A binder for this site on the 23S rRNA-intervening sequence protein from Myroides has to fit a largely helical surface on which aromatic and aliphatic side chains lie among charged and hydroxyl groups. The chemical problem is to cover the nonpolar area without depriving its polar neighbours of hydrogen-bonding partners. All structures and binding outcomes described here are computed, and none is measured.

Target sequence: MLKKEPKKTLEAWEKAMDLVTYLYKESVVDQSSDHADLIAHIRERVLKIPLSIELSTFENCILSDQLESTRRECALLHTCLMLAKDLGVLEEEIIDTLIERIETVNELVSGLIEEEENEWDKLLLRI

Starting minibinder, of 65 residues: NFDLEDYRIMLYQHERYRDDNKELIKEYGGDGFLELMEKSLAVAEAGVARAKKDVEAEKAKEAAQ

Co-folded model of the target and the binder:
Amino acid sequence: MLKKEPKKTLEAWEKAMDLVTYLYKESVVDQSSDHADLIAHIRERVLKIPLSIELSTFENCILSDQLESTRRECALLHTCLMLAKDLGVLEEEIIDTLIERIETVNELVSGLIEEEENEWDKLLLRI
Amino acid sequence: NFDLEDYRIMLYQHERYRDDNKELIKEYGGDGFLELMEKSLAVAEAGVARAKKDVEAEKAKEAAQ
């Protein structure tokens, strides 16, 4: 059976949406700020995370390209947040919370990918 | 693949998330966040529509047997 894990996928989506909401709530900056472009970039990047999780439900392949894209976006966002931390653009407590929420999403997505890889391995062994 | 019930749950949860958070999205989200919510809802709606077609095709296949 090639059915993806719907409950786990929806959980990952919900956590990704919680990450987006928290980031938008805590990242309001004056447009005249020297770092407004970095915040805008971070805001654009975080939106890709829940969307890629949702789009993964449409894939017919066992190994999801969209879930791998989700992990890549989590890593890129983490890097951008470390820069924001170094520049003092956002409070350190906000950055640390964002990173923790990124890790939660990444763990859930990694679990889904691991299940796909196990199923792929089972198919290879039957040959 | 998600079946019809899976996509119906997904659509319901997207609608609830939007409705529960609409004031926060308006206050903090800007056009990008609103666009995400509209895209996400459209994807869930497309999932329901696709799953309905799959159910109707399966029924037609069974009736032909």

The binder meets the target with an N-terminal loop and two helices. Each trial mutates the best binder so far, called the reference, and is judged against it.

## Trial 1: Position 2

The first mutation is phenylalanine 2 to leucine, in the N-terminal loop, where the ring rests against target Lys4, Pro6, Thr9 and Thr57. Introduced into the binder, it gives a predicted affinity that is severely compromised. No reliable bound arrangement emerges, which suggests that leucine cannot replace the broad aromatic surface.

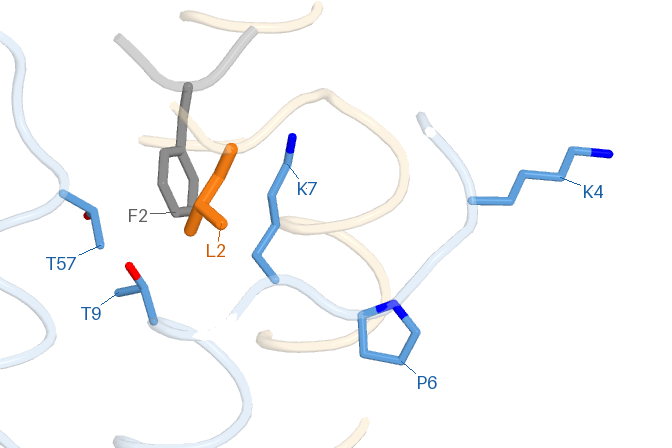
Phenylalanine 2 to leucine near target Lys4, Pro6, Thr9 and Thr57, with the old side chain gray, the new one orange and target residues blue. Here and below, any dashes link polar atoms that lie close in one sampled model; the text follows the consensus of the predictions, so the two can differ.

## Trial 2: Position 14

Here histidine 14 to tyrosine is examined. The histidine, in helix 1, touches target Trp13 and hydrogen-bonds to target Glu54. Predicted binding is diminished by the mutation, and the binder cannot be placed with confidence. The longer tyrosine may be unable to reproduce the geometry of that hydrogen bond.

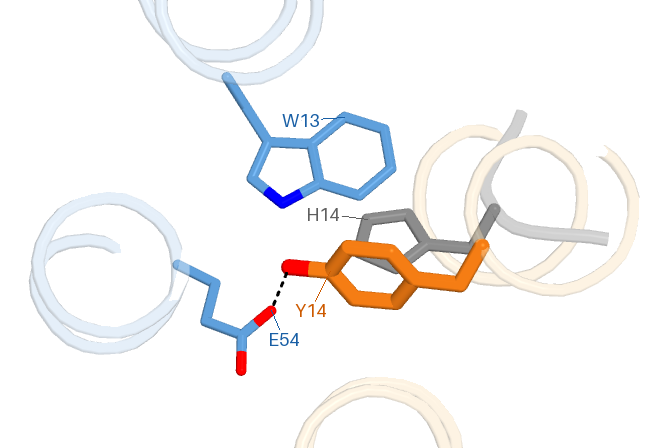
Histidine 14 to tyrosine, with target Trp13 and Glu54.

## Trial 3: Position 44

Alanine 44 to asparagine alters a helix 2 residue whose backbone hydrogen-bonds to target Glu54. The model suggests that this leaves affinity lower than before. The asparagine only grazes the glutamate, while binder Phe2 and Asp6 lose contact with target Pro6. A larger polar group may disturb the seating of the binder while contributing little itself.

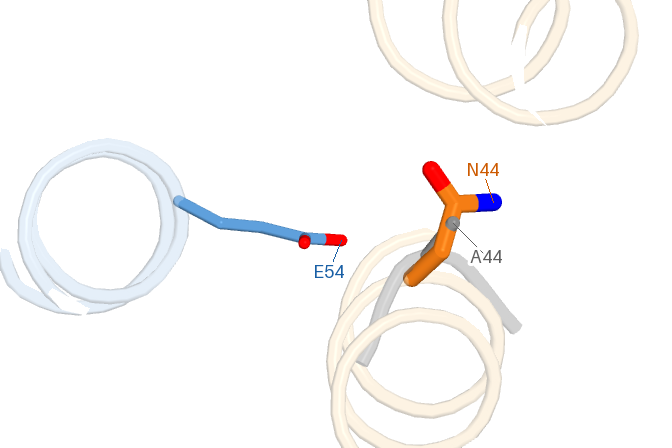
Alanine 44 to asparagine, beside target Glu54.

## Trial 4: Position 29

Binder Gly29, in the loop between the helices, has only marginal contact with target Tyr24. With glycine 29 mutated to methionine, the binder is expected to bind far less strongly. No dependable complex is obtained. Glycine permits backbone angles that other residues disfavor, and the turn may require them.

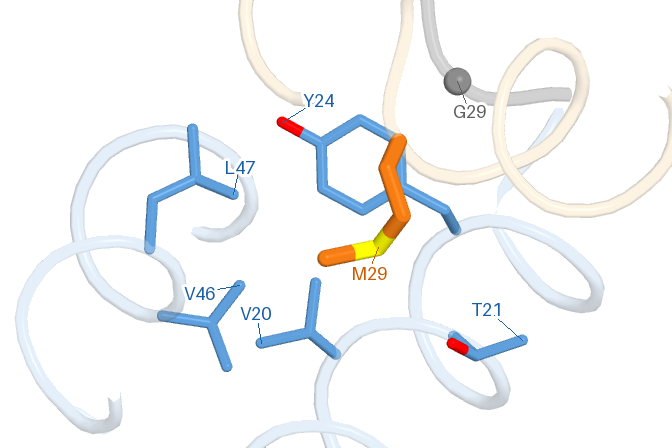
Glycine 29 to methionine, overlaid on the reference pose near target Val20, Thr21, Tyr24 and Leu47.

## Trial 5: Position 47

Glycine 47 to alanine adds a methyl group where helix 2 scarcely reaches target Phe58. In predicted binding, the variant is essentially unchanged, and it is not adopted. The alanine now lies against the ring, but binder Tyr7 loses some of its contact with target Thr57, and binder Leu36 leaves target Pro50. Gains and losses plausibly cancel.

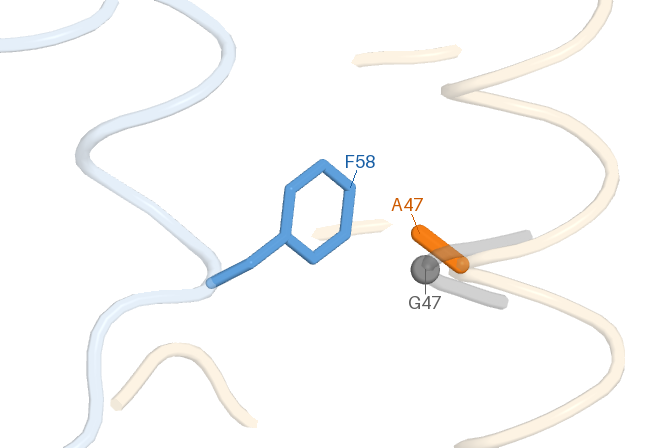
Glycine 47 to alanine, beside target Phe58.

## Trial 6: Position 2

Phenylalanine 2 to alanine removes the ring that meets target Lys4, Pro6, Thr9 and Thr57. By the prediction, this makes the binder bind far worse. As with leucine, the complex is poorly defined, consistent with the ring anchoring the N-terminal loop across two target segments.

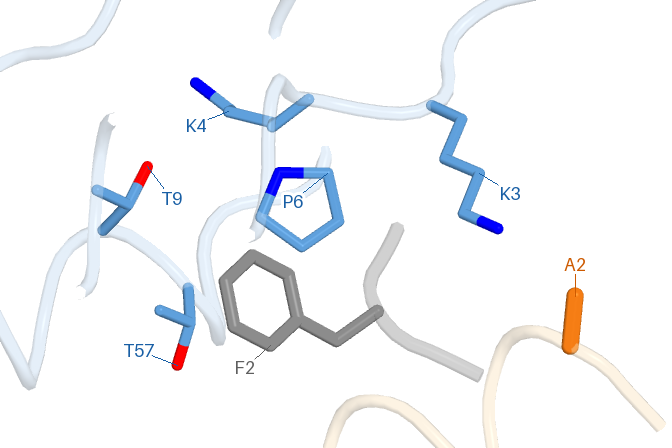
Phenylalanine 2 to alanine, overlaid on the reference pose near target Lys4, Pro6, Thr9 and Thr57.

## Trial 7: Position 7

Binder Tyr7, in helix 1, lies against target Thr57 and Phe58 and hydrogen-bonds to the threonine's side chain and backbone. Introducing tyrosine 7 to serine gives a compromised computed affinity. Serine keeps no stable contact with the target, and binder Met10 and Ser40 lose interactions with target Glu54. A hydroxyl seems insufficient without the ring's reach and surface.

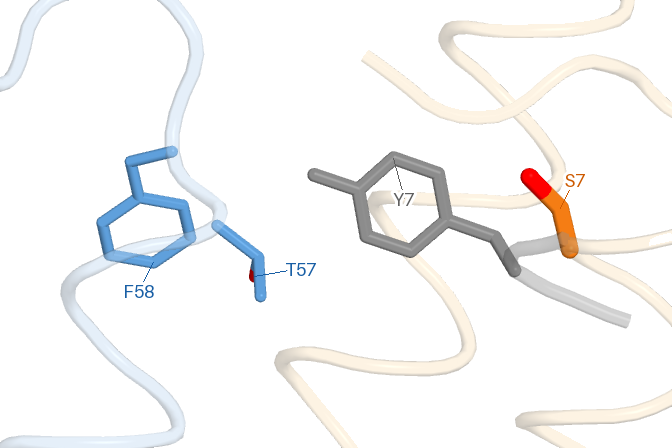
Tyrosine 7 to serine, with target Thr57 and Phe58.

## Trial 8: Position 46

Alanine 46 to proline is examined at a helix 2 position that touches target Phe58. Modelled binding is greatly diminished by it, and no credible placement remains. Proline lacks the amide hydrogen needed within a helix, so distortion of the backbone is a likely cause.

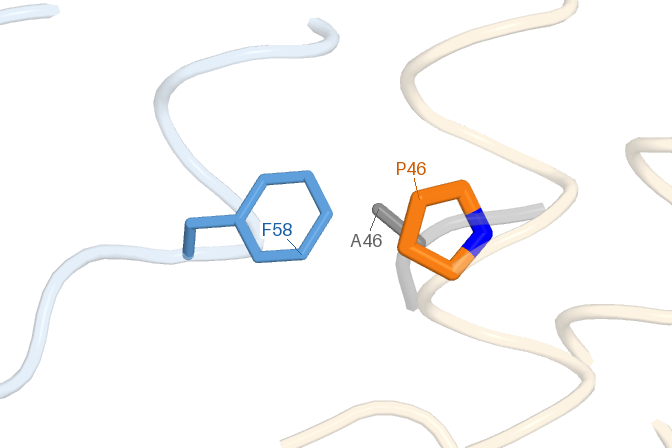
Alanine 46 to proline, beside target Phe58.

## Trial 9: Positions 17 and 21

Tyrosine 17 to leucine and asparagine 21 to glutamate are combined in helix 1. The tyrosine contacts target Trp13 and Met17, hydrogen-bonding to the latter's backbone and to target Thr21, which the asparagine merely brushes. The model suggests that the pair leaves affinity far lower than before. The binder's position becomes uncertain. Loss of the ring could be responsible, but its effect cannot be separated from that of the added charge.

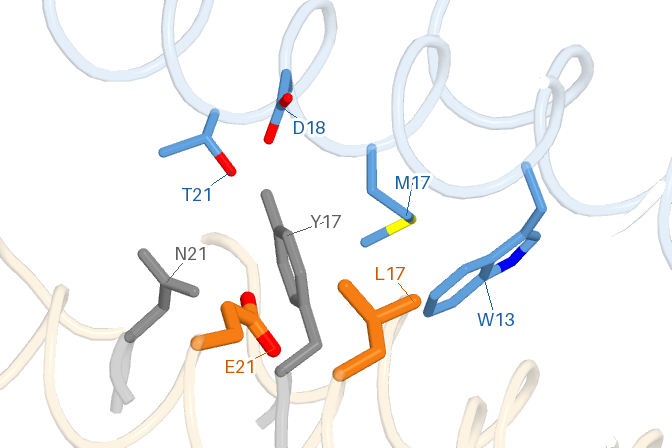
Tyrosine 17 to leucine and asparagine 21 to glutamate, overlaid on the reference pose near target Trp13, Met17, Asp18 and Thr21.

## Trial 10: Position 40

Binder Ser40, in helix 2, hydrogen-bonds to target Glu54. If serine 40 is mutated to methionine, the binder is predicted to bind more strongly. Methionine reaches target Trp13, Met17, Pro50, Leu51 and Glu54. Filling this largely nonpolar patch probably outweighs losing the hydrogen bonds that the serine and the backbone of binder Ala44 made to the glutamate. The variant becomes the reference.

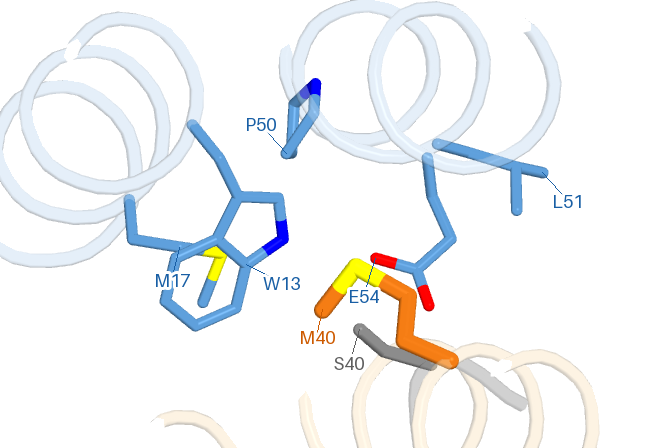
Serine 40 to methionine, among target Trp13, Met17, Pro50, Leu51 and Glu54.

## Trial 11: Position 9

Isoleucine 9 to tyrosine enlarges a helix 1 residue that only skims target Leu10. In modelled binding, the variant is impaired. The tyrosine contacts target Leu10 and Glu14 and hydrogen-bonds to the latter, but binder Met40 loses target Trp13, and binder Phe33 loses target Met17. The peripheral gain may come at the expense of central packing.

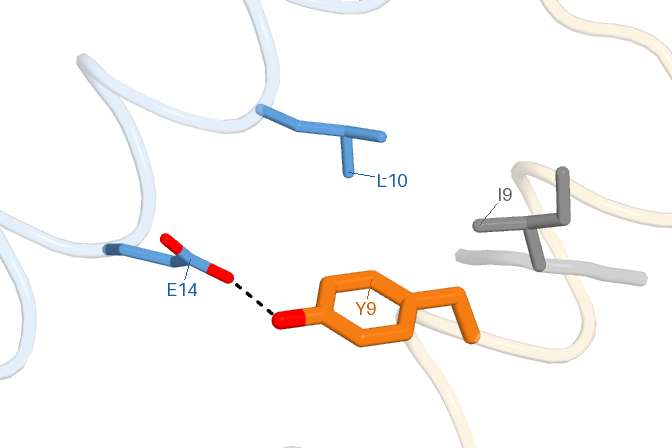
Isoleucine 9 to tyrosine, with target Leu10 and Glu14.

## Trial 12: Positions 30 and 46

Glycine 30 to threonine accompanies alanine 46 to methionine. The loop glycine lightly touches target Tyr24, and the helix 2 alanine rests on target Phe58. Together the mutations make the binder bind far worse in the computation, with no trustworthy complex. A restricted turn or crowding at the phenylalanine could explain this, but neither mutation is tested alone.

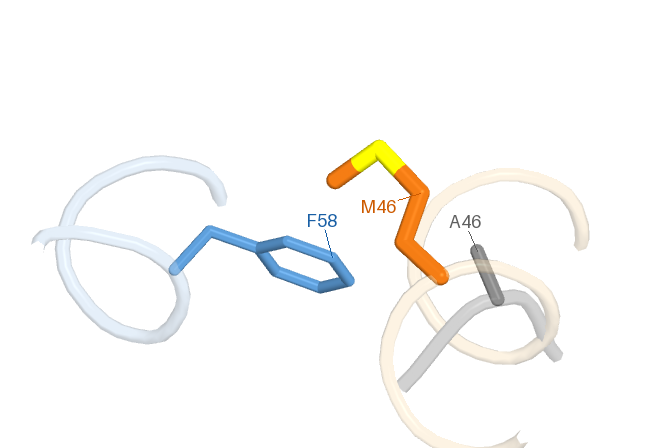
Alanine 46 to methionine, overlaid on the reference pose beside target Phe58.

## Trial 13: Position 2

Phenylalanine 2 to leucine is repeated in the reference carrying Met40, where the ring contacts target Pro6, Thr9 and Thr57. Introduced here, it gives a predicted affinity that is compromised, though less severely than in trial 1. Leucine retains target Pro6 and Thr57 but not Thr9. The methionine may help keep the complex together, while leucine still appears to cover too little.

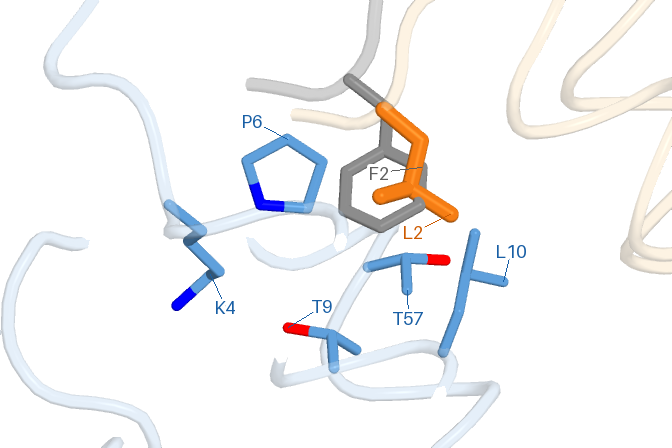
Phenylalanine 2 to leucine, with target Pro6, Thr9, Leu10 and Thr57.

## Trial 14: Positions 17 and 50

Here tyrosine 17 to phenylalanine and arginine 50 to glutamate are examined together. The tyrosine lies against target Trp13 and Met17 and hydrogen-bonds to target Met17, Asp18 and Thr21, while the helix 2 arginine touches target Phe58. Predicted binding is enhanced by the pair, and both mutations enter the reference.

Phenylalanine preserves the ring's packing without the hydrogen bonds, and glutamate makes no persistent target contact. Binder Gln13 gains contact with target Trp13 and a hydrogen bond to the backbone of target Leu10. The hydroxyl thus appears dispensable, although the improvement cannot be assigned to either mutation.

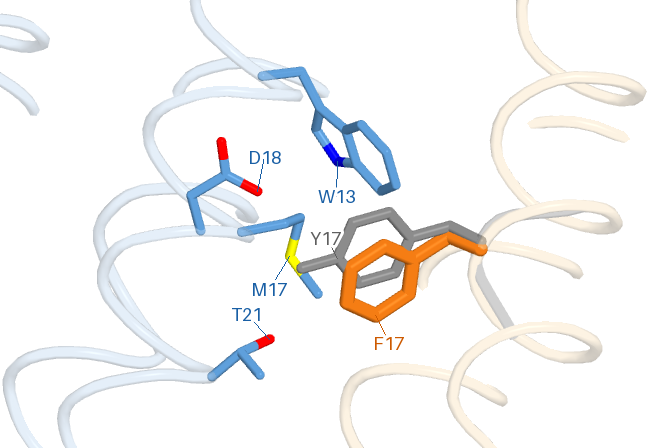
Tyrosine 17 to phenylalanine, with target Trp13, Met17, Asp18 and Thr21.

## Trial 15: Position 39

Lysine 39 to tyrosine replaces a helix 2 side chain lying against target Leu51. The model suggests that this leaves affinity higher than before, and the variant becomes the reference. Tyrosine meets the same leucine, probably offering a broader, more rigid surface than lysine. The backbone of binder Gly29 also gains a hydrogen bond to target Arg43, so the benefit may not be purely local.

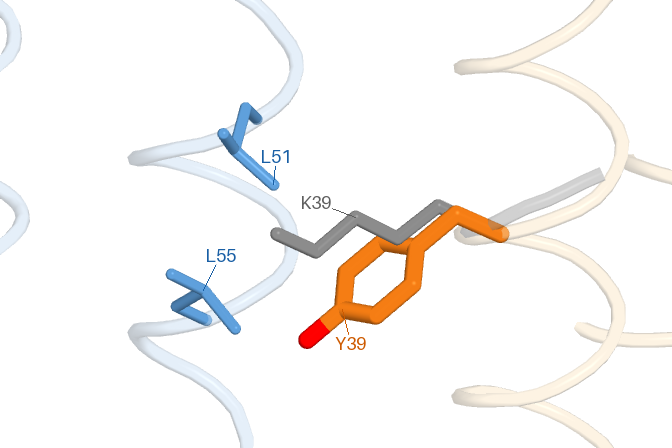
Lysine 39 to tyrosine, with target Leu51 and Leu55.

## Trial 16: Positions 33 and 37

Phenylalanine 33 to asparagine is paired with methionine 37 to leucine in helix 2. The ring contacts target Met17, Val20, Thr21, Tyr24 and Leu47, whereas the methionine hardly reaches target Met17. So mutated, the binder is expected to bind much less strongly. It shifts on the target, with the asparagine against target Glu44 and Leu47 and the new leucine also against target Leu47. Lost aromatic packing is a plausible cause, which this pair alone cannot establish.

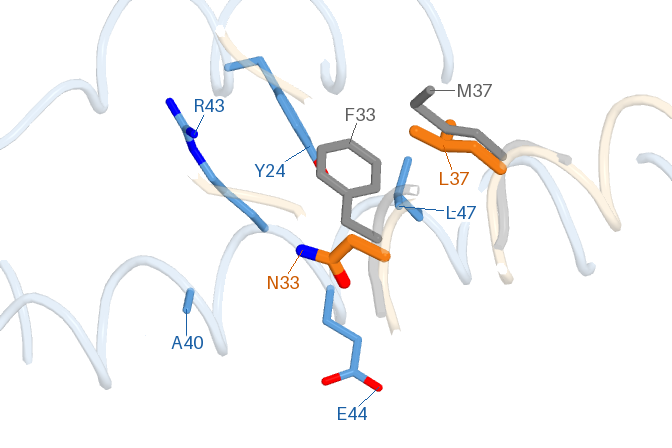
Phenylalanine 33 to asparagine and methionine 37 to leucine near target Tyr24, Glu44 and Leu47, with the reference binder overlaid on the new pose.

## Trial 17: Positions 2 and 10

Phenylalanine 2 to leucine is combined with methionine 10 to tyrosine. The phenylalanine touches target Pro6, Thr9, Leu10 and Thr57, and the helix 1 methionine touches target Leu10, Glu54 and Thr57. In computed binding, the variant is impaired. Tyrosine keeps the methionine's partners, adds target Pro6 and Phe58, and hydrogen-bonds to target Glu54 and Thr57, but the new leucine has no lasting contact. The tyrosine's gains apparently fail to offset the weakened loop, though its own effect is unresolved.

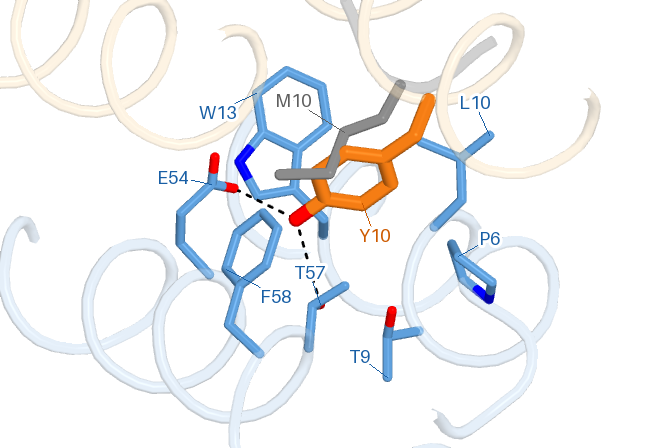
Methionine 10 to tyrosine, among target Pro6, Leu10, Glu54, Thr57 and Phe58.

## Trial 18: Position 33

Phenylalanine 33 to asparagine is now made alone, removing the ring from target Met17, Val20, Thr21, Tyr24 and Leu47. The mutation is predicted to make the binder bind far worse. The binder again moves, and the asparagine touches target Glu44 and hydrogen-bonds to its backbone. This mutation therefore suffices for a large loss, probably because a small amide cannot cover the nonpolar patch.

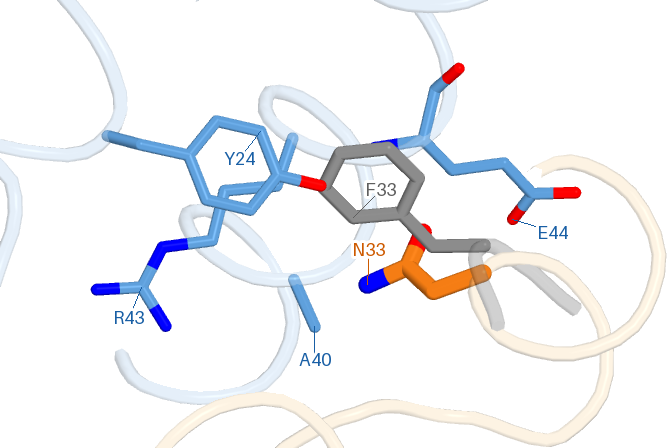
Phenylalanine 33 to asparagine near target Tyr24, Arg43 and Glu44, with the reference binder overlaid on the new pose.

## Trial 19: Positions 10 and 33

Methionine 10 to leucine joins phenylalanine 33 to asparagine. The methionine contacts target Leu10, Glu54 and Thr57, and the ring occupies the patch around target Val20 and Tyr24. Introduced together, the mutations give a severely compromised modelled affinity. In a displaced complex, the leucine meets target Leu10, Trp13 and Glu54, while the asparagine hydrogen-bonds to target Tyr24 and touches target Glu44 and Leu47. Given trial 18, the missing ring probably dominates.

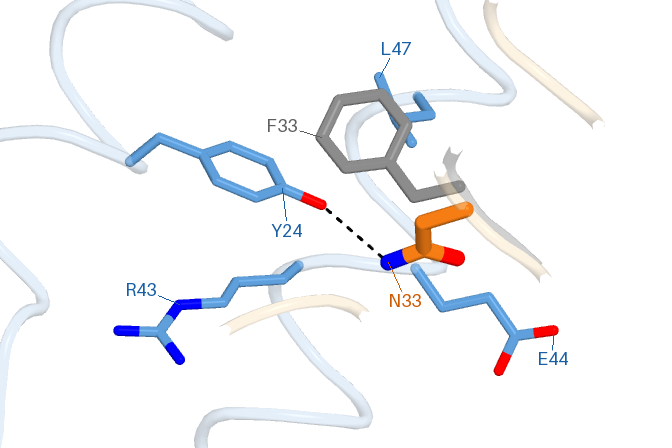
Phenylalanine 33 to asparagine near target Tyr24, Arg43, Glu44 and Leu47, with the reference binder overlaid on the new pose.

## The resulting interface

The best design is that of trial 15, with predicted binding far better than at the start and a confidently modelled interface. It carries serine 40 to methionine, tyrosine 17 to phenylalanine, arginine 50 to glutamate and lysine 39 to tyrosine.

Final sequence: NFDLEDYRIMLYQHERFRDDNKELIKEYGGDGFLELMEYMLAVAEAGVAEAKKDVEAEKAKEAAQ

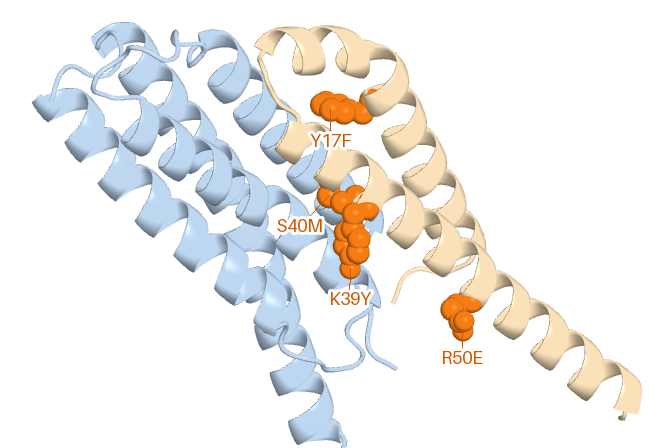
The final complex, with the target pale blue, the binder pale orange and side chains that differ from the start as orange spheres.

The predictions favor a binder with well-spaced aromatic anchors: Phe2 against target Pro6 and Thr57, Tyr7 against target Thr57 and Phe58, and Phe33 on the patch around target Val20 and Tyr24. Between these, they favor a long nonpolar side chain at binder position 40 and a ring at position 17, both covering target Trp13 and Met17, with tyrosine at position 39 over target Leu51. At position 14, histidine, which hydrogen-bonds to target Glu54, is preferred to tyrosine.

The predictions disfavor shrinking the anchors, placing proline in helix 2, and probably replacing the glycines of the connecting loop. Larger polar residues at binder positions 9 and 44 also fare poorly. Additional hydrogen bonds do not by themselves improve predicted binding, which appears to depend more on covering the target's nonpolar surface while keeping the anchors seated.